User: How does a nanobody grip a row of exposed strands, where backbone groups need hydrogen-bond partners and greasy side chains sit among charged ones? My target is a fibronectin type-III domain of human receptor-type tyrosine-protein phosphatase beta.

Target sequence: VPDKVQGVSVSNSARSDYLRVSWVHATGDFDHYEVTIKNKNNFIQTKSIPKSENECVFVQLVPGRLYSVTVTTKSGQYEANEQGNGRTIPEPVKDLTLRN

Starting nanobody: DVQLVESGGGLVQPGGSLRLSCAASGRSLSTYVSGWFRQAPGKAREFVVAILPTGSKHDAVSLEGRFTISRDNAKNTVYLQINSLRPEDTAVYYCASREQTSNTVVLIEESFAYWGQGTLVTVSS

Here is the predicted structure of the unmutated complex.
């Protein structure tokens, strides 16, 4: 079983549609990270991140929304994970034409 | 091309369990994101659970962990284990897949390229 990461940190960088996830590198042998973000509305997005990196960003998120974040260390069929949370900045309605 | 055929649906009592199978042909699912969706009468089709090529598993938060996916690469088959069945789980269950060619996967209906014809699960007393 690979080591899990430490220090999962989630920042909105004062943005309403953006979260940055960072962590301290896992120790030992492993293949890569998988970073998954979820919200209560069953939205799930996952990114495969090389072992040489310790951060990633998620964009085009819903303003003012709480996201749960999981950083998973993968080593073949084995895995370990650590969790965090982040909330995008709310913003007032600005334009009623179309924003998707 | 990948062809998906679901099986294992049927009538079950509340509190029971059921295992659905999704046999794939044409291509190995080892490099595919594979998952299950369901469509209850009068409702939109919704995400249930998925497994990535890496073996990582993700489930819809609203389903409270009652749904578990697994994959047997030797049989080129994906399974859905449904436990503690409730009447609201009554739906047609669809197997879906897409080859993972990007480091990012969004688990929504539009992300999947191949679909089975569905298998009906009915939960009633």
């Amino acid at each position: 079983v690979p080591d899990k990461v430490q220090g999962v940190s989630v920042s909105n960088s004062a943005r309403s549609d953006y979260l940055r996830v960072s962590w301290v590198h896992a120790t030992g042998d492993f293949d890569h990270y998988e970073v998954t973000i979820k919200n209560k509305n069953n939205f799930i997005q996952t990114k495969s991140i090389p072992k040489s990196e310790n951060e990633c960003v998620f964009v085009q998120l819903v303003p003012g929304r709480l996201y749960s974040v999981t950083v998973t260390t993968k080593s073949g069929q084995y895995e370990a994970n650590e969790q965090g949370n982040g909330r995008t900045i709310p913003e007032p309605v600005k334009d009623l034409t179309l924003r998707n | 091309d990948v062809q998906l055929v679901e099986s294992g649906g049927g009538l079950v009592q509340p509190g029971g369990s059921l295992r659905l199978s999704c046999a794939a042909s044409g291509r190995s699912l080892s490099t595919y994101v594979s998952g299950w969706f369901r469509q209850a009468p009068g409702k939109a089709r919704e995400f249930v659970v998925a497994i990535l090529p890496t073996g990582s598993k993700h489930d819809a938060v609203s389903l409270e962990g009652r749904f578990t996916i697994s994959r047997d690469n030797a049989k080129n088959t994906v399974y859905l284990q449904i436990n503690s069945l409730r009447p609201e789980d009554t739906a047609v269950y669809y197997c879906a897949s897409r080859e993972q060619t990007s480091n990012t996967v969004v688990l929504i209906e539009e992300s999947f390229a191949y679909w089975g014809q569905g298998t009906l699960v009915t939960v009633s007393s």

Advisor: The starting model has CDR3 running along target residues Ile44 to Ser48, backbone to backbone. CDR2 and nearby framework residues meet the target's Glu34, Thr36, Lys38, Asn42, Ile44 and Lys74. All structures and binding effects here come from prediction, not laboratory measurement. Numbering is sequential along each chain, without an antibody scheme.

User: Each round mutates the incumbent, the best design so far. Binder Leu107 in CDR3 pairs backbones with target Ile44 and rests against it. Is L107I a gain-of-affinity mutation?

Advisor: No, predicted affinity falls, and the complex cannot be placed reliably. Isoleucine branches closer to the backbone, but the contacts do not explain the loss.

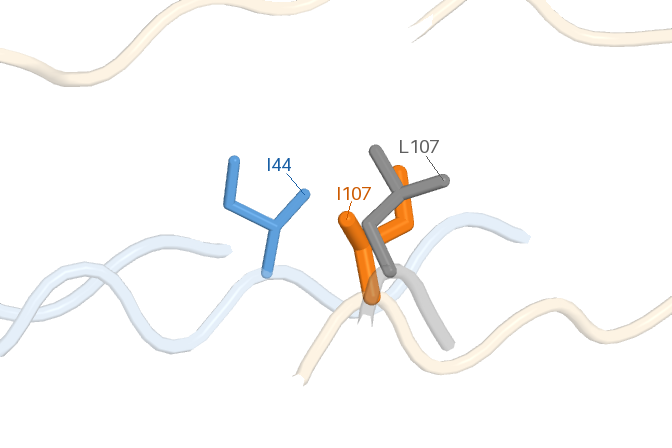
L107I beside target Ile44, with the old side chain gray, the new one orange and target residues blue. In every panel, a dashed line is a polar contact in that particular model; only those that persist from model to model count as bonds in the text.

User: Binder Leu52 in CDR2 only grazes target Glu34 and Thr46. Does L52S strengthen, weaken or preserve binding?

Advisor: It weakens it greatly, by this estimate, leaving no dependable pose. Leucine may support the loop's shape, which would matter despite its scant target contact.

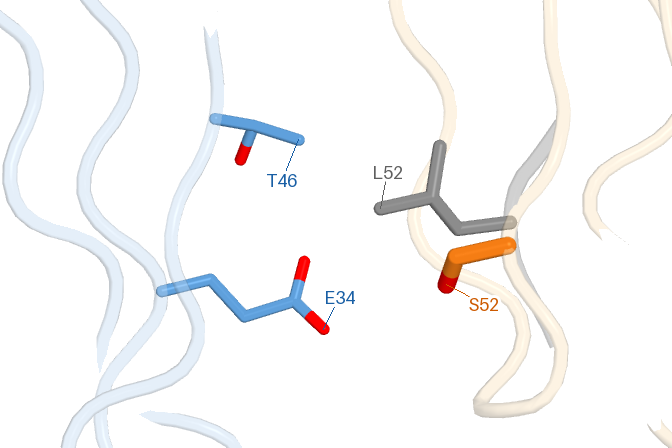
L52S near target Glu34 and Thr46.

User: Binder Ser56 in CDR2 hydrogen-bonds to target Glu34 and Lys74. Is the S56Y version a better binder than the incumbent?

Advisor: No, it is predicted to be far poorer, and its placement is uncertain. Serine's short hydroxyl can donate to a carboxylate and accept from lysine; tyrosine probably holds its hydroxyl too far out.

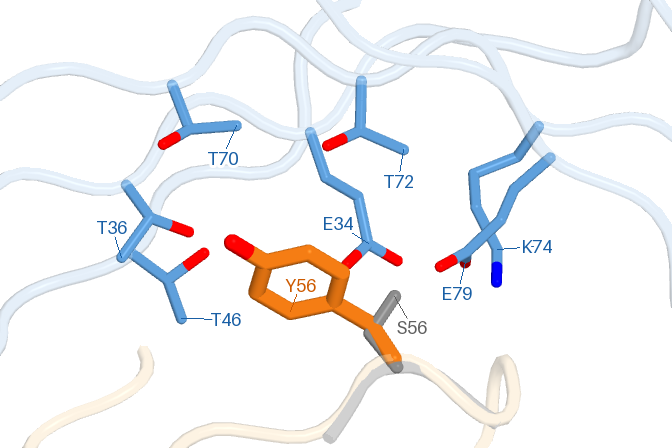
S56Y laid onto the earlier pose, with target residues including Glu34 and Lys74.

User: Binder His58 in CDR2 lies against target Thr36 and Ile44, Asn103 in CDR3 hydrogen-bonds to target Ser48, and Leu52 makes its glancing contacts. Do L52V, H58Y and N103T together raise affinity?

Advisor: No, computed affinity drops sharply. With no trustworthy pose and all three changed together, none can be singled out.

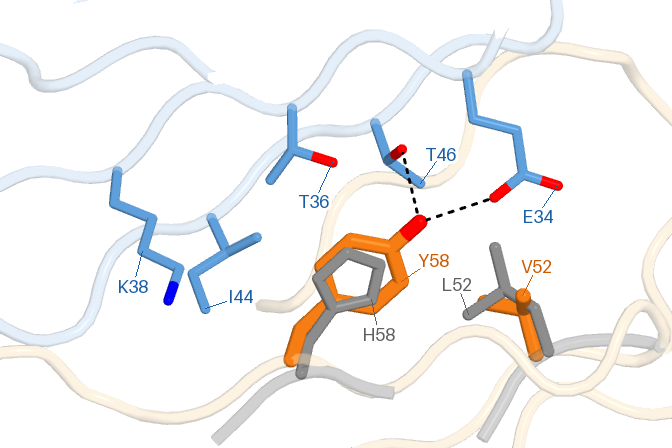
H58Y and L52V near target Glu34, Thr36, Lys38, Ile44 and Thr46.

User: Binder Asn103 pairs backbones with target Ser48, touches it, and also bonds its side chain to that backbone. What is your estimate for N103F?

Advisor: Binding is expected to weaken, and no clear pose emerges. A bulky ring without hydrogen-bonding groups may suit this polar end of the pairing badly.

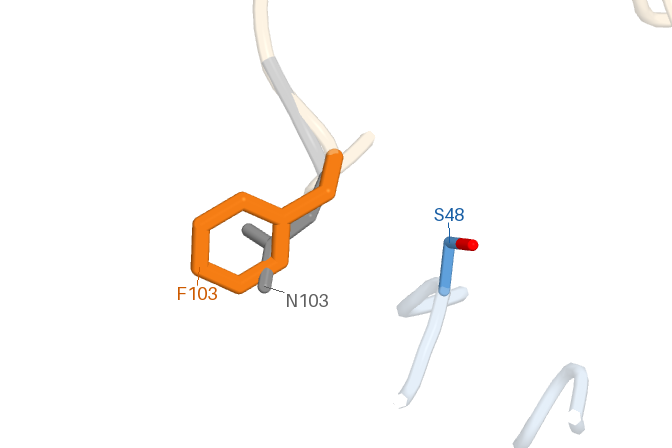
N103F beside target Ser48.

User: Binder Thr54 in CDR2 touches and hydrogen-bonds to target Glu34, Leu52 skims Glu34 and Thr46, and Leu107 pairs with Ile44. Does combining L52F, T54P and L107I make a better binder?

Advisor: No, a much poorer one in the prediction, with no settled orientation. Proline removes a hydroxyl and phenylalanine adds bulk, but their effects cannot be separated from that of L107I.

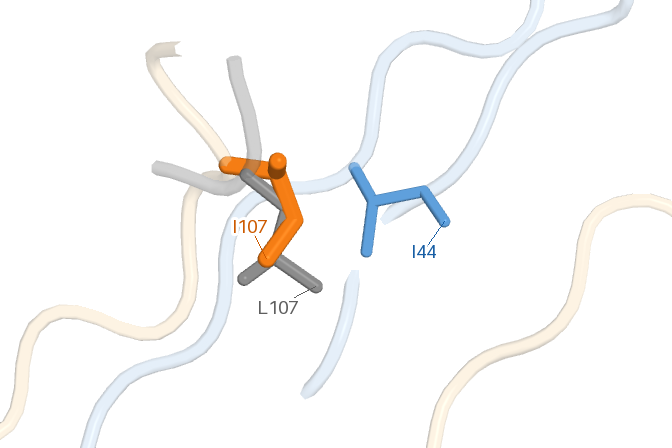
L107I laid onto the earlier pose, beside target Ile44.

User: Does H58Y alone, at the binder position contacting target Thr36 and Ile44, gain affinity?

Advisor: No, it reduces predicted affinity, and the docking becomes unreliable. The space over those residues may fit histidine more closely than the longer tyrosine.

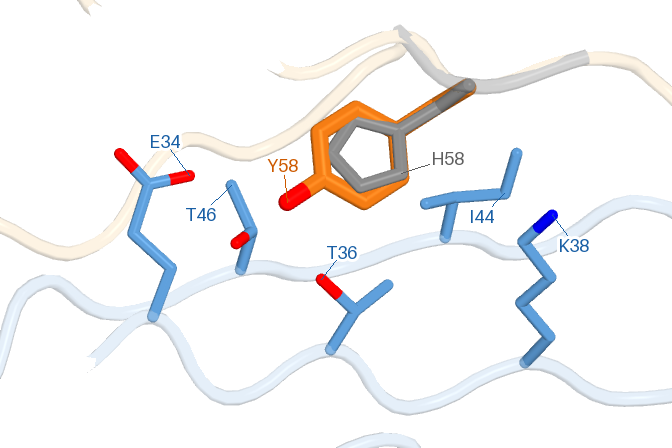
H58Y laid onto the earlier pose, with target residues including Thr36 and Ile44.

User: Binder Val106 in CDR3 sits against target Phe43 and Gln45. Would V106I strengthen, weaken or preserve binding?

Advisor: Strengthen it, by this estimate, so V106I enters the incumbent. Ile106 keeps the same partners. Its extra carbon probably covers them more fully, while retaining the branched shape that suits a strand.

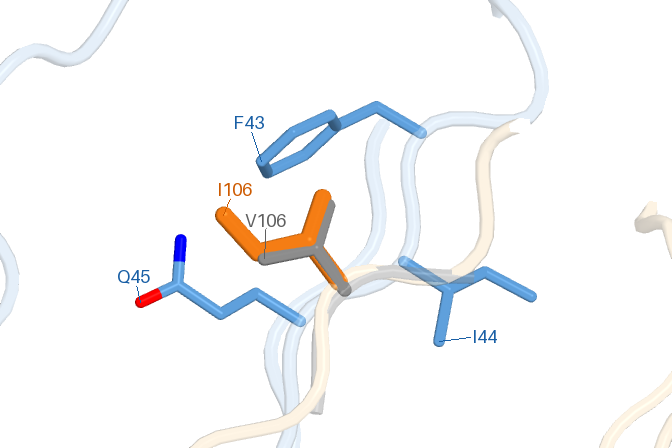
V106I beside target Phe43, Ile44 and Gln45.

User: Binder Arg98 in CDR3 has no lasting target contact. Is the R98F version better?

Advisor: No, it is modelled as a poorer binder. Phe98 makes no steady contact either, so the interface offers no explanation.

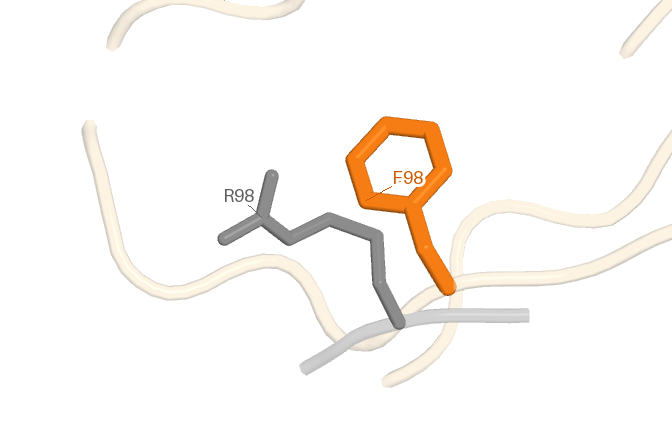
R98F, with no target residue close enough to draw.

User: Binder Thr104 in CDR3 touches target Gln45 and Lys47 and hydrogen-bonds to the lysine. Is T104D a gain-of-affinity mutation?

Advisor: Yes, predicted affinity improves, and it is carried forward. Asp104 stays against Lys47, forms a salt bridge with it and hydrogen-bonds to Gln45. Binder Asp59 also gains a backbone hydrogen bond to target Lys38. The charge pairing plausibly outweighs the loss of binder Asn103's side-chain bond to Ser48 and Val105's side-chain contact with Thr46.

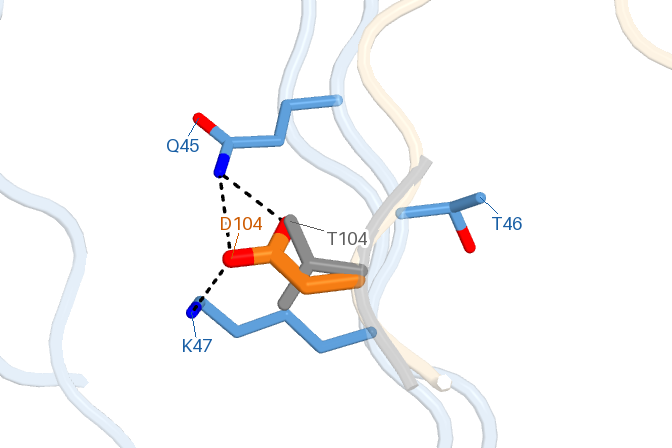
T104D beside target Gln45, Thr46 and Lys47.

User: Binder Asp59 in CDR2 holds target Lys38 by that backbone bond and a salt bridge. Ser56 bonds to Glu34 and Lys74, and Leu52 now brushes only Thr46. How would L52I, S56D and D59Y together affect binding?

Advisor: They weaken it severely, by this estimate, and the pose is unresolved. Asp56 could be repelled by target Glu34, although the other mutations may also contribute.

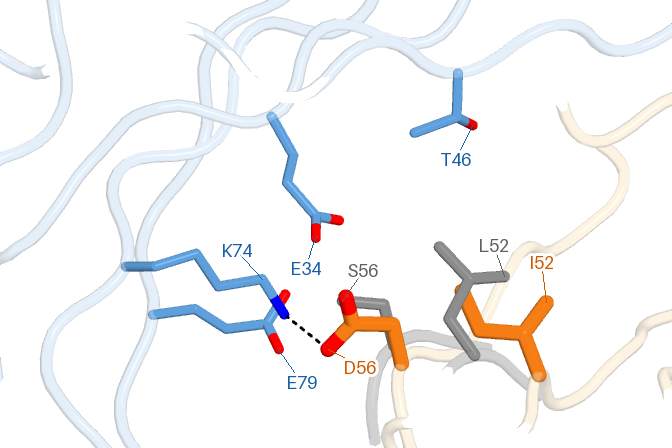
S56D and L52I near target Glu34, Thr46, Lys74 and Glu79.

User: Binder Ile108 in CDR3 has no steady target partner. Does I108T beat the incumbent?

Advisor: No, the prediction makes it a poorer binder. Thr108 finds no partner either, and binder framework residues Val61 and Ser62 lose their backbone hydrogen bonds to target Asn42. The larger nonpolar side chain may help seat the binder indirectly.

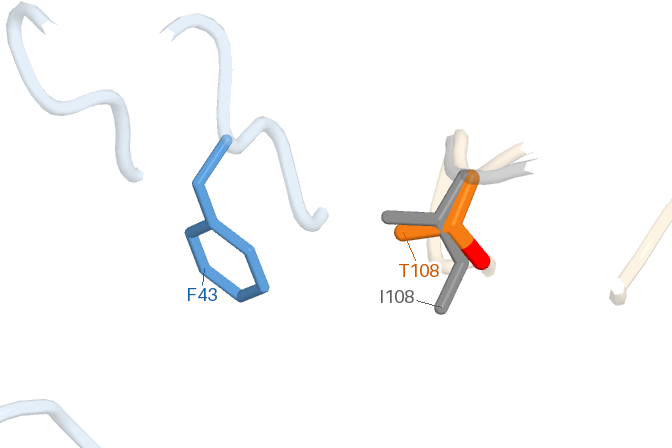
I108T near target Phe43.

User: Does L52Y, where the binder just brushes target Thr46, increase affinity?

Advisor: No, computed affinity is much lower, with no credible pose. Both serine and tyrosine do badly here, suggesting that leucine's size and nonpolar shape help organize CDR2.

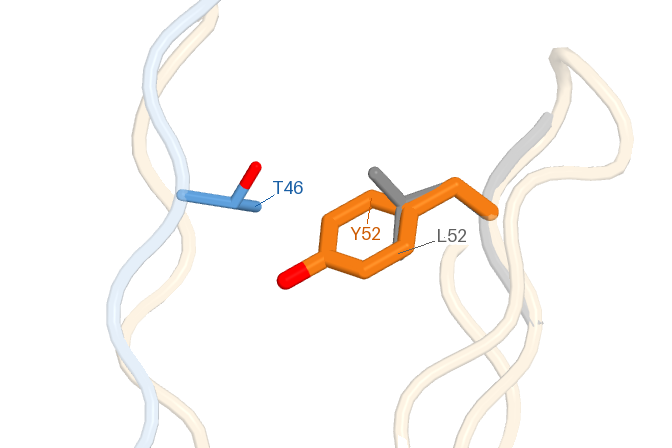
L52Y laid onto the earlier pose, near target Thr46.

User: Binder Arg98 still lacks a steady target contact. What does R98F do now that the incumbent carries Asp104?

Advisor: It roughly preserves binding, by this estimate, and is not adopted. Phe98 stays off the target, while binder Val105 regains contact with Thr46 and Val61 loses its bond to Asn42. The mutation's effect evidently depends on the surrounding sequence.

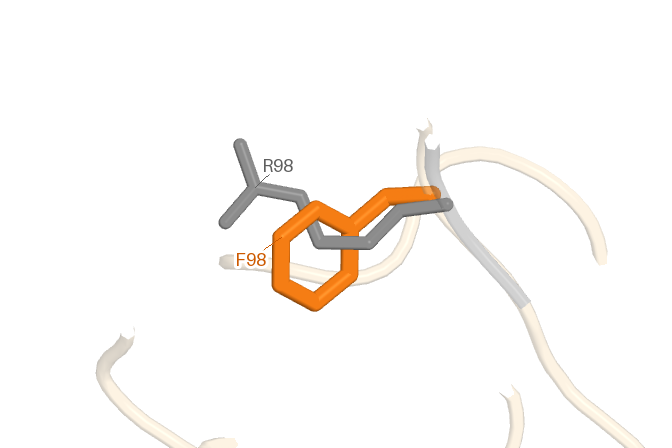
R98F, with no target residue within drawing range.

User: Binder Thr54 hydrogen-bonds to target Glu34, Asp59 has its salt bridge and backbone bond to Lys38, and Arg98 has no regular partner. Is the version with T54G, D59W and R98F a better binder?

Advisor: Yes, it is predicted to be better, and all three join the incumbent. Gly54 gives up Glu34, Trp59 keeps only the backbone bond to Lys38, and Phe98 still has no steady contact. Binder Val105 now meets Thr46 and Ile108 reaches Phe43, while Ser62 loses its bonds to Asn42 and Val61 its contact with Lys38. A shift toward closer CDR3 packing may explain the gain, but no single mutation can take the credit.

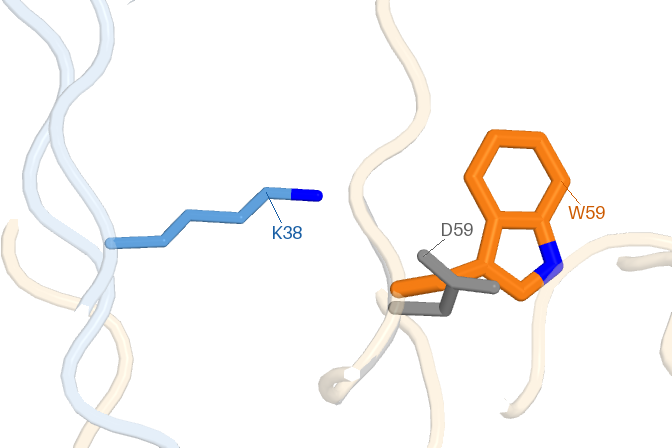
D59W beside target Lys38.

User: Binder Ser56 still hydrogen-bonds to target Glu34 and Lys74. Is S56P a gain in affinity?

Advisor: No, predicted affinity falls steeply. Pro56 merely leans against Glu34, and the hydrogen bonds are gone. Together with the tyrosine result, this suggests a need for a small side chain able to bond to both charges.

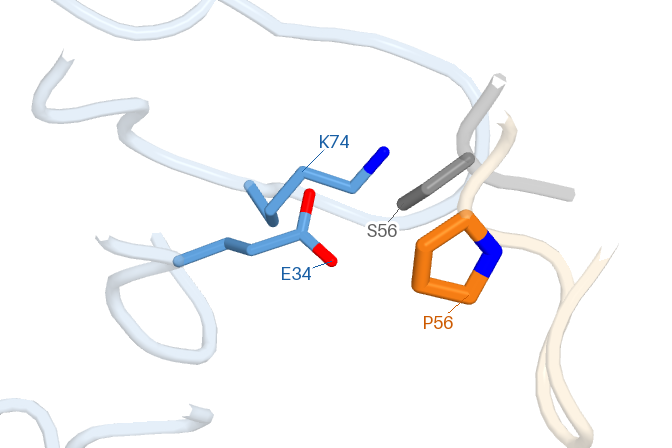
S56P beside target Glu34 and Lys74.

User: Binder His58 contacts target Thr36 and Ile44, Asp104 engages Gln45 and Lys47, and Ile106 covers Phe43 and Gln45. Do H58L, D104E and I106F together strengthen, weaken or preserve binding?

Advisor: They weaken it greatly, by this estimate. Leu58 keeps Thr36 but trades Ile44 for Thr46. Glu104 retains the Lys47 salt bridge without the Gln45 bond, and Phe106 touches only Gln45. Binder Ile108 also leaves Phe43, and Val61 swaps its Asn42 bond for contact with Lys38. Uncovering Phe43 and part of Ile44 may be costly, though the blame cannot be divided.

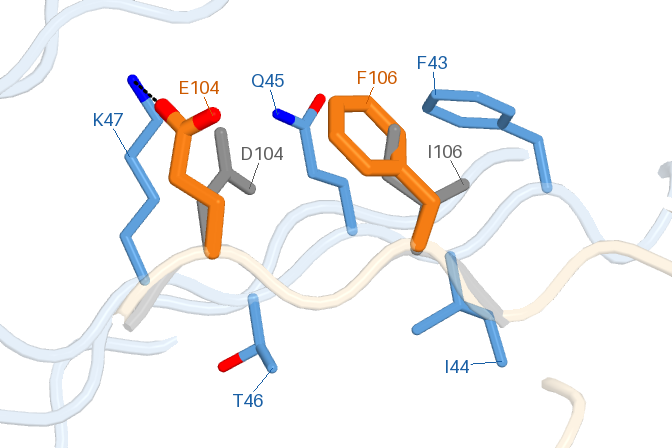
D104E and I106F along target Phe43 to Lys47.

User: Binder Leu107 still pairs with and rests against target Ile44. Does L107I make this incumbent a better binder?

Advisor: No, they are predicted to be on par, and leucine stays. Ile107 keeps both interactions, though binder Val105 loses its side-chain contact with Thr46. This mutation hurt the starting design, so the present interface may be more forgiving.

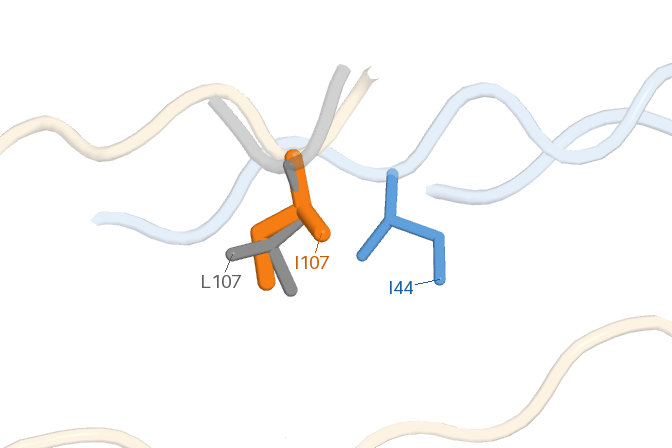
L107I beside target Ile44.

User: Binder Trp59 bonds through the backbone to target Lys38, Ile106 touches Phe43 and Gln45, and Ile108 touches Phe43. Do W59D, I106E and I108T together gain affinity?

Advisor: No, modelled affinity is far lower, and no convincing complex forms. Charged and polar groups probably make poor neighbors for Phe43, although the reversal at binder position 59 is not separately tested.

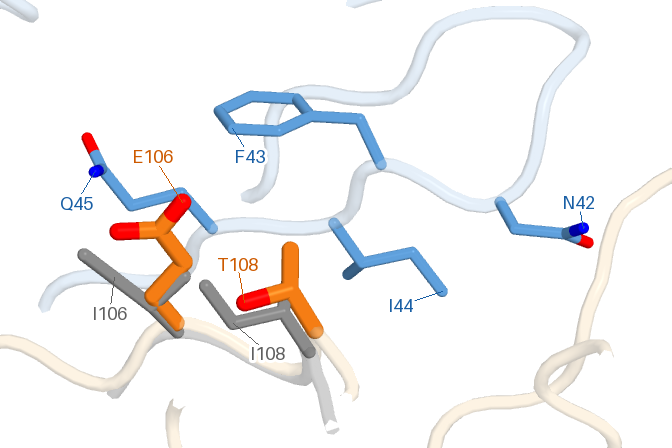
I106E and I108T near target Asn42, Phe43, Ile44 and Gln45.

User: Which design comes out best overall?

Advisor: The one carrying T54G, D59W, R98F, T104D and I106 in place of valine, from V106I. It is predicted to bind far better than the start, with a confidently modelled interface.

Final nanobody: DVQLVESGGGLVQPGGSLRLSCAASGRSLSTYVSGWFRQAPGKAREFVVAILPGGSKHWAVSLEGRFTISRDNAKNTVYLQINSLRPEDTAVYYCASFEQTSNDVILIEESFAYWGQGTLVTVSS

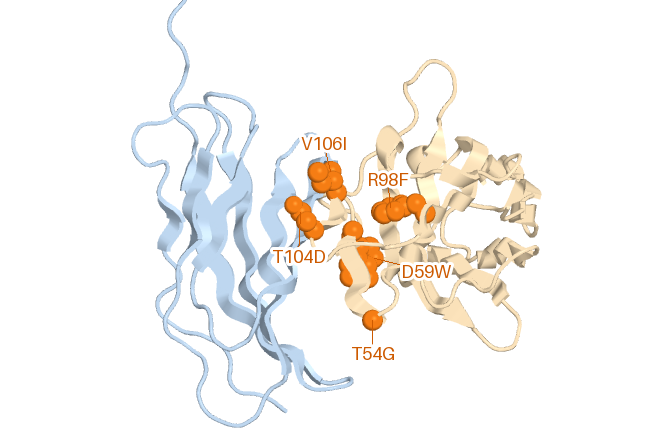
The whole final complex, with the target pale blue, the binder pale orange and side chains that differ from the start as orange spheres.

User: What does this target want from a binder?

Advisor: The predictions favor a CDR3 that extends the target's sheet, with binder Asn103, Val105 and Leu107 pairing backbones with target Ser48, Thr46 and Ile44. Along that strand, they favor aspartate at binder position 104 for Lys47 and Gln45, and isoleucines at 106 and 108 around Phe43. Leucine and isoleucine both serve at 107 in the improved design.

Elsewhere on the binder, they favor leucine at 52, a small hydroxyl at 56 between target Glu34 and Lys74, and histidine at 58 over Thr36 and Ile44. Framework Phe47 also covers Ile44, while Ala60 and Val61 meet Asn42. Trp59 keeps a backbone bond to Lys38, with the salt bridge there dispensable in combination with Gly54 and Phe98.

The predictions disfavor aromatic rings at binder positions 52, 56 and 103, tyrosine at 58, serine at 52, proline at 56, and polar replacements near target Phe43.